The target is a TfoX N-terminal domain-containing protein, or possibly one domain of it. The site considered here spans several strands and their neighbouring loops, and the binder is a nanobody.

Target sequence: MATSKEGKDFILEQTSLLDCVTARPMMGEYLLYNDGLLFGGIYDERLLVKIVPENEKYNMEEVIPYKGAKPMYHLEETWNRELVRDIILDTCKGLPINTKK

Starting binder: DVQLVESGGGLVQPGGSLRLSCAASGFDFDNYHMGWFRQAPGKEREFIGAIFGASGYVYYAVSEKGRFTISRDNSKNTLYLQMNSLRPEDTAVYYCAAIDEDSLDFTYDEEYDYWGQGTLVTVSS

A model of the two together, with the target as the first chain:
């Protein structure tokens, strides 16, 4: 039901092939941005990414991050940094280009 | 054009109740999360809570648990905030706001797309 700072730091380390991944605290969990584009988050120590057509090919499990939320994909293989990079980049490719907040 | 118009503010004694309304037009109300924020004099705007468009689930800021209730009436495109057991520290301008239902960052005011003008609530003897 929450993500520790240590869990967040570990997941950020697994994104190290990308230069601009940042995390922002939210309600005991973390939001994740790539160069200011919100692509997912860390929920209950799990790396989740938004569902887009571009990342369906990775066959990730759908999970509900919190009650009332839309499904997200669970990126389970966080030890594989090249896969993490590829999934994050493909996720961002599927998101609206002009919606930096 | 998108409009959010708050109403129902006013002067109330401590321990009293108020119901705020937010009338929405110009967008697909059901596809937006609706949030309530407030700003007390000299303070930063703070998140009160949000009600999800698709699921209707309500998230509240921890400090407001139990006194405030957020609801929506889709037939009237209207958002409500019921405030009970009001205290002087609840004195603030109350704002409704709308954020796209795909946004995960619904507690951060800078992420909201549309804002009302605010309605003043004063809690004083």
């Amino acid at each position: 039901m929450a993500t520790s700072k240590e869990g967040k730091d570990f997941i950020l380390e697994q994104t190290s092939l990308l230069d601009c991944v940042t995390a922002r605290p939210m309600m005991g969990e973390y939001l994740l941005y790539n160069d200011g584009l919100l692509f997912g988050g860390i929920y209950d120590e799990r790396l989740l990414v938004k569902i887009v057509p571009e990342n369906e090919k990775y066959n990730m499990e759908e999970v509900i991050p919190y009650k009332g939320a839309k499904p997200m994909y669970h990126l389970e293989e966080t030890w594989n940094r090249e896969l993490v990079r590829d999934i994050i980049l493909d996720t961002c490719k599927g998101l609206p280009i002009n919606t930096k907040k | 054009d998108v409009q959010l118009v708050e109403s129902g503010g006013g002067l109330v004694q401590p321990g009293g109740s108020l119901r705020l309304s937010c009338a929405a037009s110009g967008f697909d109300f059901d596809n937006y999360h609706m949030g309530w924020f407030r700003q007390a004099p000299g303070k930063e705007r703070e998140f009160i809570g949000a009600i999800f468009g698709a699921s209707g689930y309500v998230y509240y800021a921890v400090s407001e648990k139990g006194r405030f209730t957020i609801s929506r009436d889709n037939s009237k495109n209207t958002l409500y905030l019921q405030m009970n057991s009001l205290r002087p520290e609840d004195t603030a301008v109350y704002y409704c706001a709308a954020i796209d239902e795909d946004s995960l960052d619904f507690t951060y005011d800078e992420e909201y797309d549309y804002w009302g003008q605010g309605t003043l609530v004063t809690v004083s003897s």

The target's strands supply Arg24 and the nonpolar Met26, Leu31 and Leu38, while its loops supply Met27, Lys50 and the stretch from Tyr66 to Lys70. Numbering runs sequentially along each chain and follows no antibody scheme. Nothing here is measured: structures and binding effects alike are computational predictions. Each design is compared with the reference, the best design so far, which at first is the starting binder.

Q: I'm thinking about Y57R with S103W for the binder. Is it worth it?

A: Probably not; binding is predicted to fall sharply. Tyr57 in CDR2 rests against target Lys67 and Gly68, while Ser103 in CDR3 has no lasting contact. The mutant cannot be placed reliably on the target. A positive charge beside a lysine, or the bulk of tryptophan, could be responsible.

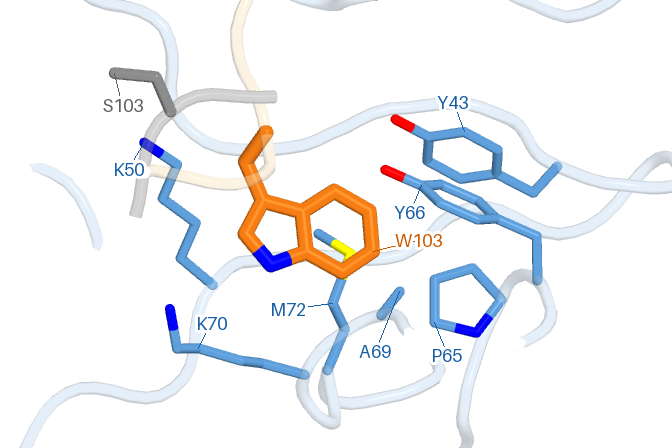
S103W is shown near target Tyr43, Lys50, Tyr66 and Lys70, with the old side chain gray, the new one orange and target residues blue. Only one of the repeated predictions is pictured each time, with dashes for its possible hydrogen bonds; the text goes by what most predictions agree on, which may be fewer bonds.

Q: Can you say whether E110D raises binding?

A: It doesn't; predicted binding is about flat, and the reference stays. Glu110 in CDR3 forms a salt bridge with target Arg24. Aspartate, one carbon shorter, keeps both the charge and the bridge.

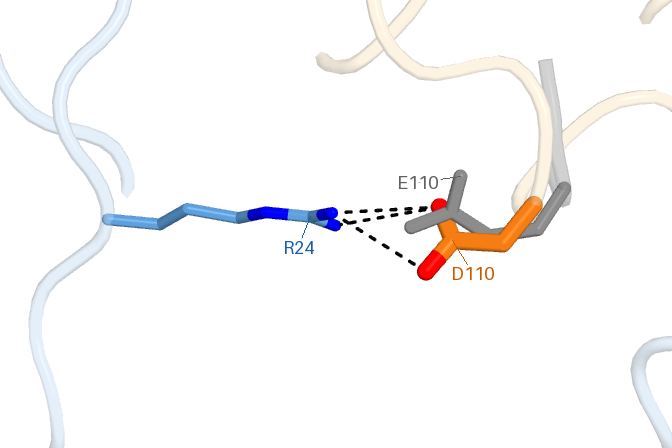
E110D is shown beside target Arg24.

Q: Is complex formation favoured or disfavoured by F52Q with D105L?

A: Strongly disfavoured, according to the prediction. Phe52 in CDR2 lies against target Tyr66 and Gly68, and Asp105 in CDR3 against target Leu38. No dependable complex emerges after the mutations. Polar glutamine may replace the ring poorly, or leucine may fit badly at 105 despite its nonpolar surroundings.

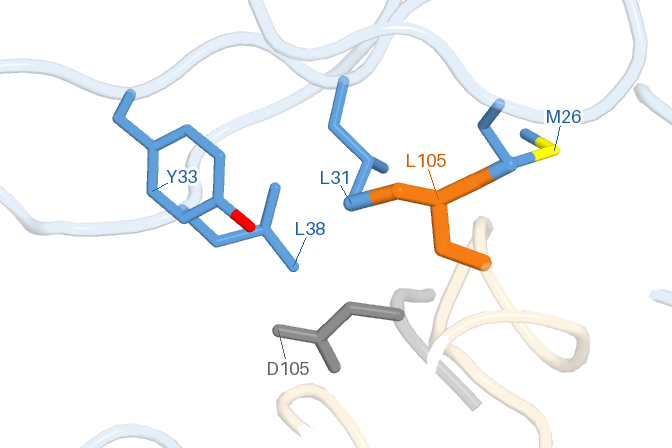
D105L is shown among target Met26, Leu31, Tyr33 and Leu38.

Q: Is the S103N and T107V variant worth synthesizing for tighter binding?

A: No, it is expected to bind worse. Binder Ser103 has no regular partner, whereas Thr107 in CDR3 sits on target Met26 and Met27. Valine swaps threonine's hydroxyl for a methyl, which might seem to suit methionines, but the mutant's placement is uncertain and the contacts cannot explain the loss.

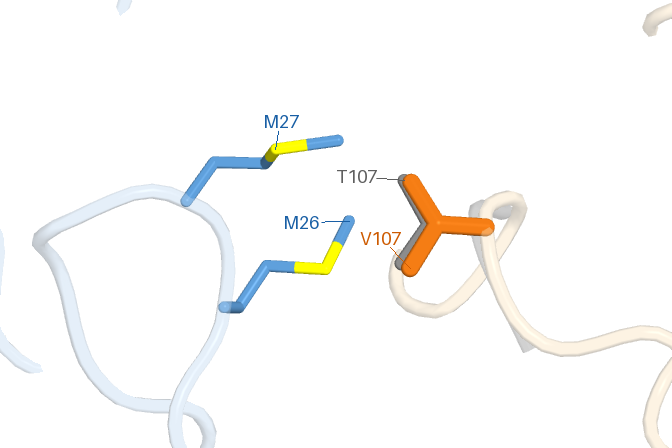
T107V is shown beside target Met26 and Met27.

Q: Before I order Y108D with E110D, does the pair hurt binding?

A: Yes, predicted binding suffers badly. Tyr108 in CDR3 covers target Arg24, Met26 and Leu31 and hydrogen-bonds to the Pro25 backbone, while binder Glu110 pairs with Arg24. The mutant has no convincing binding position. Since E110D alone is neutral here, losing the tyrosine is the likely cause.

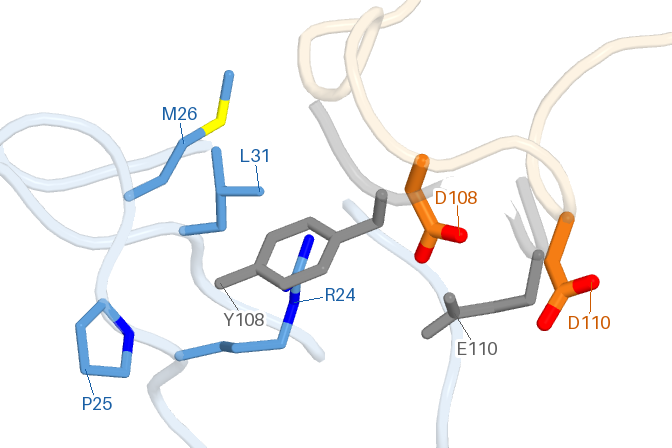
Y108D and E110D are shown with target Arg24, Pro25, Met26 and Leu31.

Q: What about E101D with Y108L: is that worth it?

A: Probably not; a large drop in binding is predicted. Glu101 in CDR3 only grazes target Lys70, whereas Tyr108 contacts target Arg24, Pro25, Met26 and Leu31. The new contacts are uncertain. Leucine lacks the flat ring and the hydroxyl, so hydrophobicity alone may not suffice at 108, though E101D could contribute.

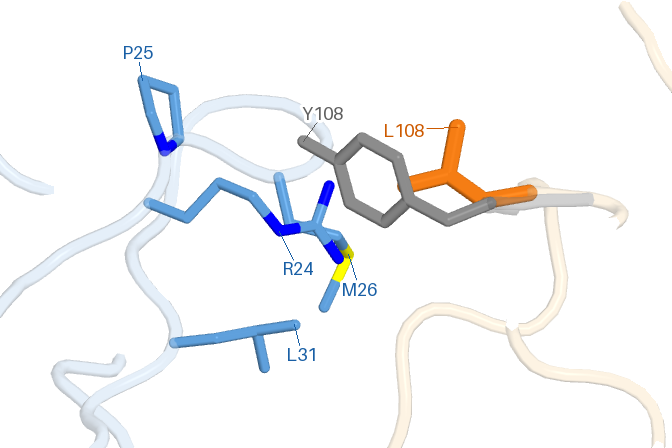
Y108L is shown with target Arg24, Pro25, Met26 and Leu31.

Q: Does D102E with E110W raise binding?

A: It doesn't; it greatly lowers predicted binding. Asp102 in CDR3 forms a salt bridge with target Lys70, as Glu110 does with target Arg24. The mutant yields no trustworthy complex. Tryptophan removes the charge from one bridge, and the longer glutamate may misalign the other.

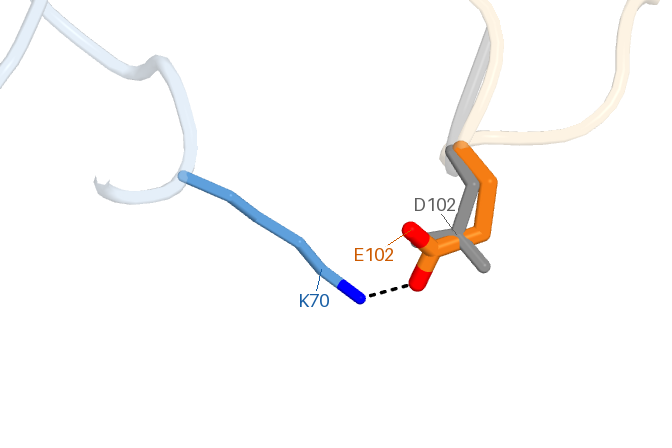
D102E is shown beside target Lys70.

Q: Do T107I and Y108V together favour or disfavour the complex?

A: They are predicted to disfavour it heavily. Binder Thr107 and Tyr108 both lean on the surface around target Met26, and their replacements cannot be located with confidence. Valine is probably too small to cover the tyrosine's footprint, but isoleucine's added bulk may also count.

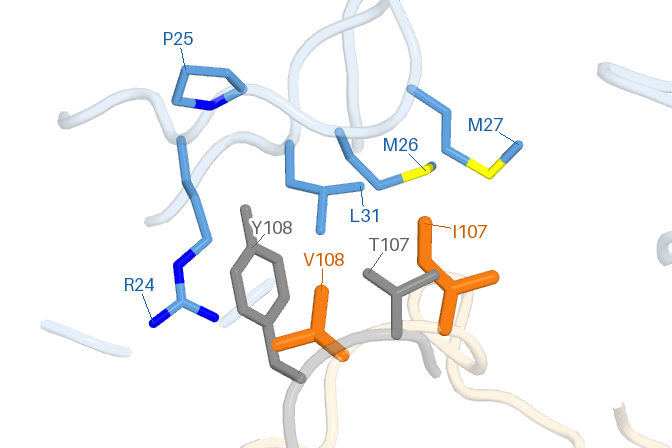
T107I and Y108V are shown with target Arg24, Met26, Met27 and Leu31.

Q: If my goal is tighter binding, is the E111D variant worth making?

A: No, weaker binding is predicted. Glu111 in CDR3 makes a salt bridge with target Arg24 and lies against target Lys101. With aspartate, the binding arrangement becomes unclear. The charge is unchanged, which suggests that glutamate's reach matters here.

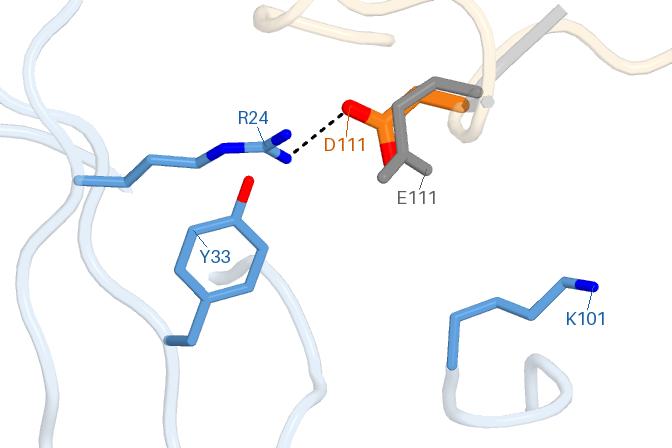
E111D is shown with target Arg24, Tyr33 and Lys101.

Q: Before F52L with D105G goes on the order sheet, does it hurt binding?

A: No, it is predicted to help greatly, and this design becomes the reference. Binder Leu52 keeps the contact with target Gly68 but gives up Tyr66. Where Asp105 pressed on target Leu38, glycine only brushes Met26, Leu31 and Leu38. Elsewhere, binder Glu101 settles against target Lys70, Glu111 gains a hydrogen bond to target Tyr33, and Leu104 leaves target Leu38.

Glycine may help by removing a charge from a nonpolar patch and letting CDR3 adjust. Neither mutation is tested alone, however, so the gain belongs to the pair.

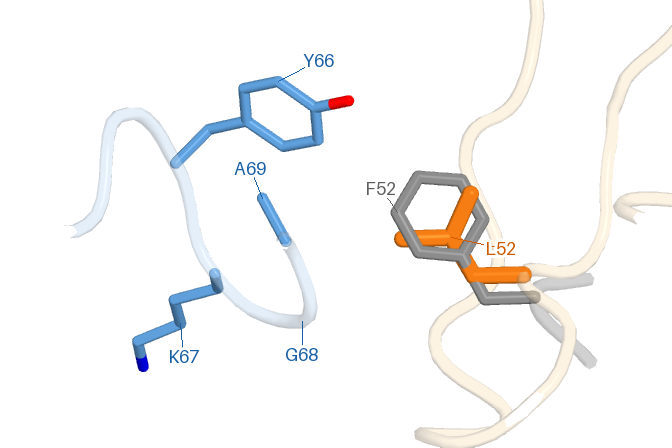
F52L is shown beside target Tyr66, Lys67, Gly68 and Ala69.

Q: I'm considering D102N with F106K. Is it worth it?

A: Probably not; binding is expected to fall steeply. Binder Asp102 pairs with target Lys70 and hydrogen-bonds through its backbone to target Lys50. Phe106 in CDR3 nestles among target Met26, Met27 and Tyr66. The mutant finds no reliable fit, plausibly because asparagine cannot form a salt bridge and lysine brings charge into hydrophobic surroundings.

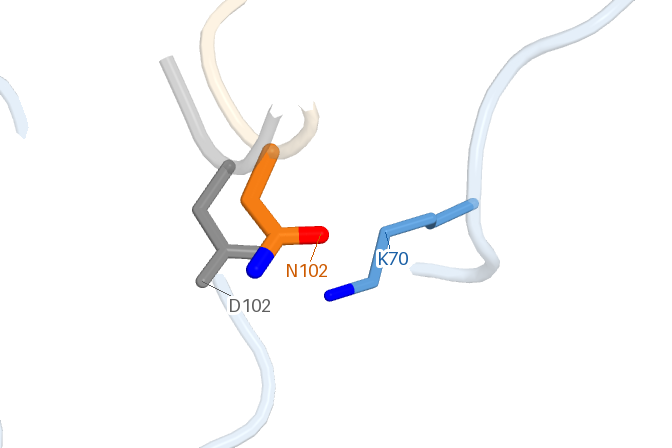
D102N, laid onto the reference's pose, is shown beside target Lys70.

Q: On the current reference, does E110D raise binding?

A: It does, in the prediction, and it joins F52L and D105G in the new reference. Both acids form a salt bridge with target Arg24, so the contacts do not explain the gain. The same mutation is neutral in the starting binder, which suggests that its value depends on the surrounding sequence.

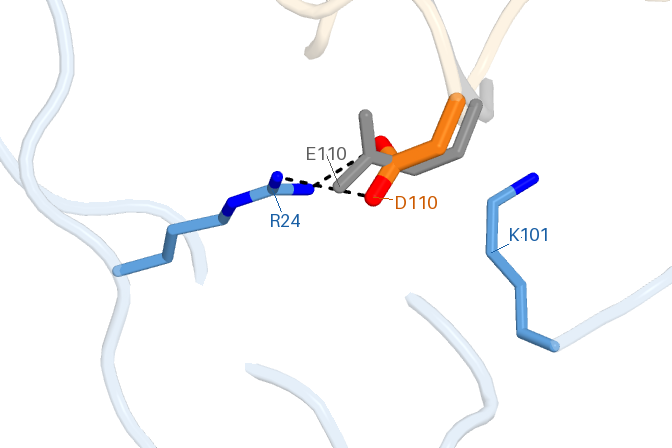
E110D is shown with target Arg24 and Lys101.

Q: Is complex formation favoured or disfavoured by I99V with T107D?

A: Disfavoured, by prediction. Position 99 in CDR3 makes no consistent target contact with either residue. Asp107 sits on target Met26 and Met27 as threonine does, and binder Leu104 regains target Leu38. Holding a carboxylate against two methionines may cost more than that extra packing returns, although I99V could also matter.

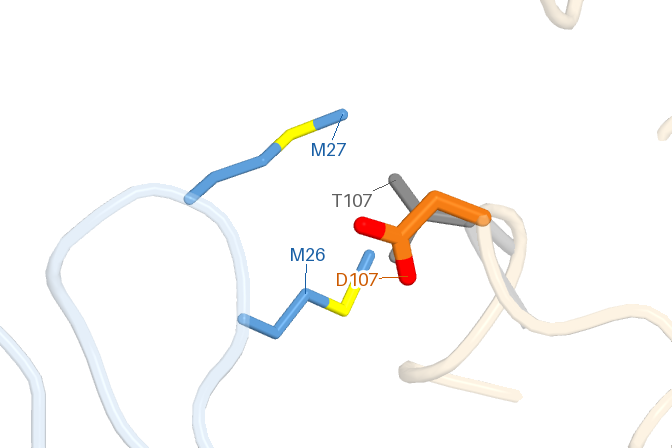
T107D is shown beside target Met26 and Met27.

Q: Is the F106D and T107F variant worth synthesizing for tighter binding?

A: No, it is predicted to bind far worse. Binder Phe106 and Thr107 share target Met26 and Met27, and Phe106 also reaches target Tyr66. The mutant complex is poorly defined. Aspartate probably suits this nonpolar surface badly, and a ring placed one position along apparently cannot compensate.

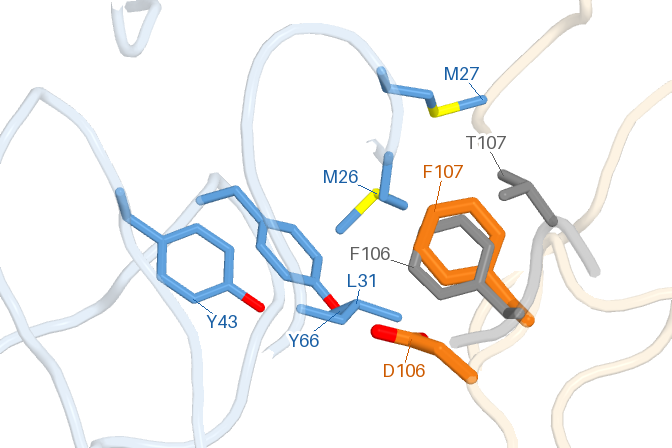
F106D and T107F are shown with target Met26, Met27, Leu31, Tyr43 and Tyr66.

Q: Before I order I99T with T107G, does the pair hurt binding?

A: No, predicted binding improves, and both mutations pass into the reference. Thr99, like isoleucine, has no steady partner on the target. Gly107 gives up threonine's packing on target Met26 and Met27 and just skims Met26. Meanwhile, binder framework residue Phe47 meets target Met27, and binder Glu101 gains a salt bridge with target Lys70.

Removing the side chain at 107 may let other residues move closer, though an indirect effect of Thr99 cannot be separated out.

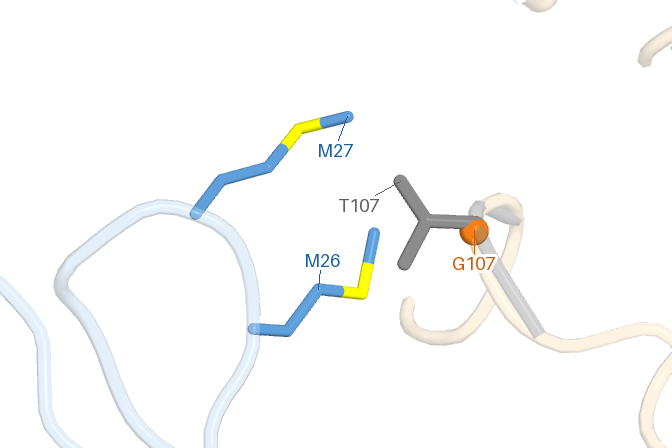
T107G is shown beside target Met26 and Met27.

Q: I'm thinking about G105R. Is it worth it?

A: Probably not; a large loss of binding is predicted. Binder Gly105 lightly touches target Met26, Leu31 and Leu38, and with arginine no credible complex appears. A long, charged side chain probably crowds this nonpolar patch. A shortage of space would also fit the poorer designs carrying aspartate or leucine here.

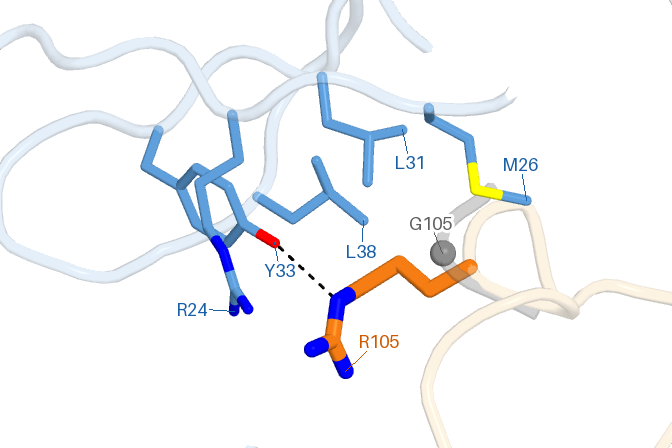
G105R is shown among target Arg24, Met26, Leu31, Tyr33 and Leu38.

Q: Can you say whether Y57Q with D102T raises binding?

A: It doesn't; computed binding drops. Binder Gln57 keeps tyrosine's contact with target Lys67. Thr102 loses the salt bridge to target Lys70 and makes a backbone hydrogen bond to target Lys50, while binder Leu104 picks up target Leu38 and Tyr66. The lost charge pair may outweigh these additions, but the missing ring at 57 could contribute too.

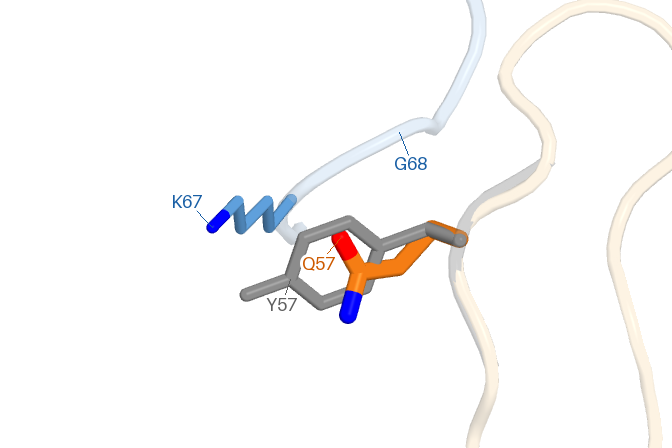
Y57Q is shown beside target Lys67 and Gly68.

Q: Do L104I and F106L together favour or disfavour the complex?

A: They strongly disfavour it in the prediction. Binder Ile104 keeps leucine's contacts with target Gly40, Lys50 and Met72 and adds Leu31 and Leu38. Leu106 retains target Tyr66 but loses Met26 and Met27. Binder Phe47 also loses Met27, while Asp110 gains target Lys101. The new contacts apparently cannot replace packing on the methionines, although neither mutation is isolated.

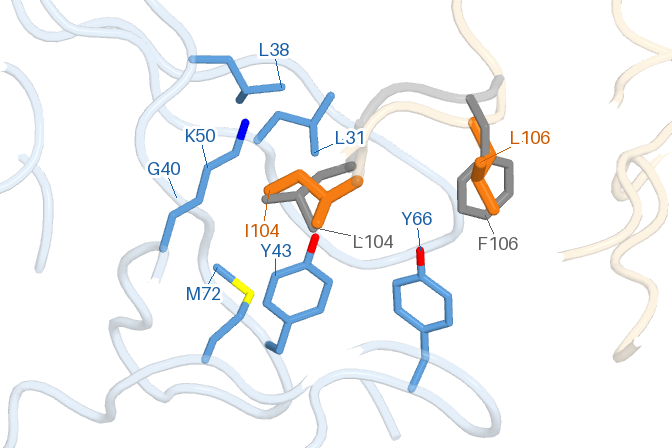
L104I and F106L are shown with target Leu31, Leu38, Gly40, Lys50, Tyr66 and Met72.

Q: If my goal is tighter binding, is the D110E variant worth making?

A: No, it is expected to bind worse, so aspartate stays. Glu110 still pairs with target Arg24, but binder Glu111 loses its own bridge to Arg24 and its hydrogen bond to target Tyr33. The longer acid may displace its neighbour in this version of the loop, although earlier designs accommodate both glutamates.

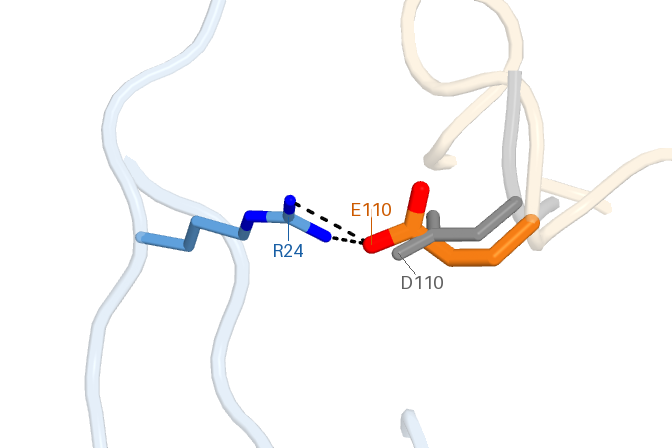
D110E is shown beside target Arg24.

The best design overall carries F52L, I99T, D105G, T107G and E110D. It is predicted to bind far better than the starting binder, and its interface is modelled with confidence.

Final binder: DVQLVESGGGLVQPGGSLRLSCAASGFDFDNYHMGWFRQAPGKEREFIGAILGASGYVYYAVSEKGRFTISRDNSKNTLYLQMNSLRPEDTAVYYCAATDEDSLGFGYDDEYDYWGQGTLVTVSS

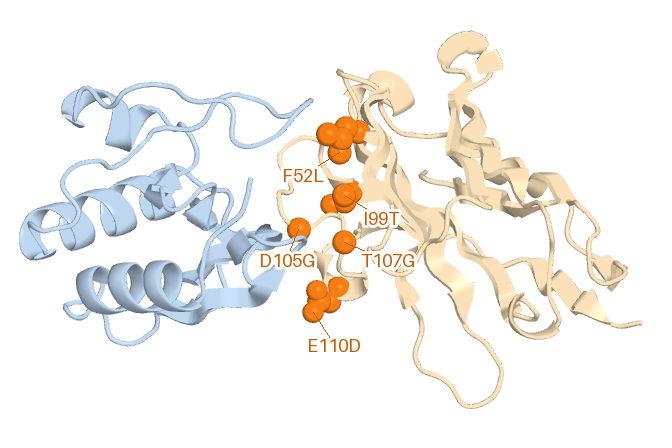
The whole final complex is shown with the target pale blue, the binder pale orange and the side chains that differ from the start as orange spheres.

The predictions favour a binder with a hydrophobic centre in CDR3. Phe106 lies on target Met26, Met27 and Tyr66, Tyr108 on target Arg24, Pro25, Met26 and Leu31, and Leu104 on target Gly40, Lys50 and Met72. Every design that replaces either aromatic residue fares far worse, though each carries a second mutation. Glycine at 105 and 107 appears to give this centre room.

On either side, they favour acids facing the target's positive charges: Glu101 and Asp102 at target Lys70, and Asp110 and Glu111 at target Arg24. Length matters as well as charge, with aspartate preferred at 110 in the later designs and glutamate at 111, where it also reaches target Tyr33. Binder Leu52, Ser55, Tyr57 and Tyr59 hold the target loop from Tyr66 to Gly68 through packing and hydrogen bonds to its backbone, while Phe47 and Tyr59 help cover target Met27.

The predictions argue against bulk at binder position 105, charges against the target's methionines, loss of the rings at 106 and 108, and removal of the acids that pair with target Arg24 and Lys70.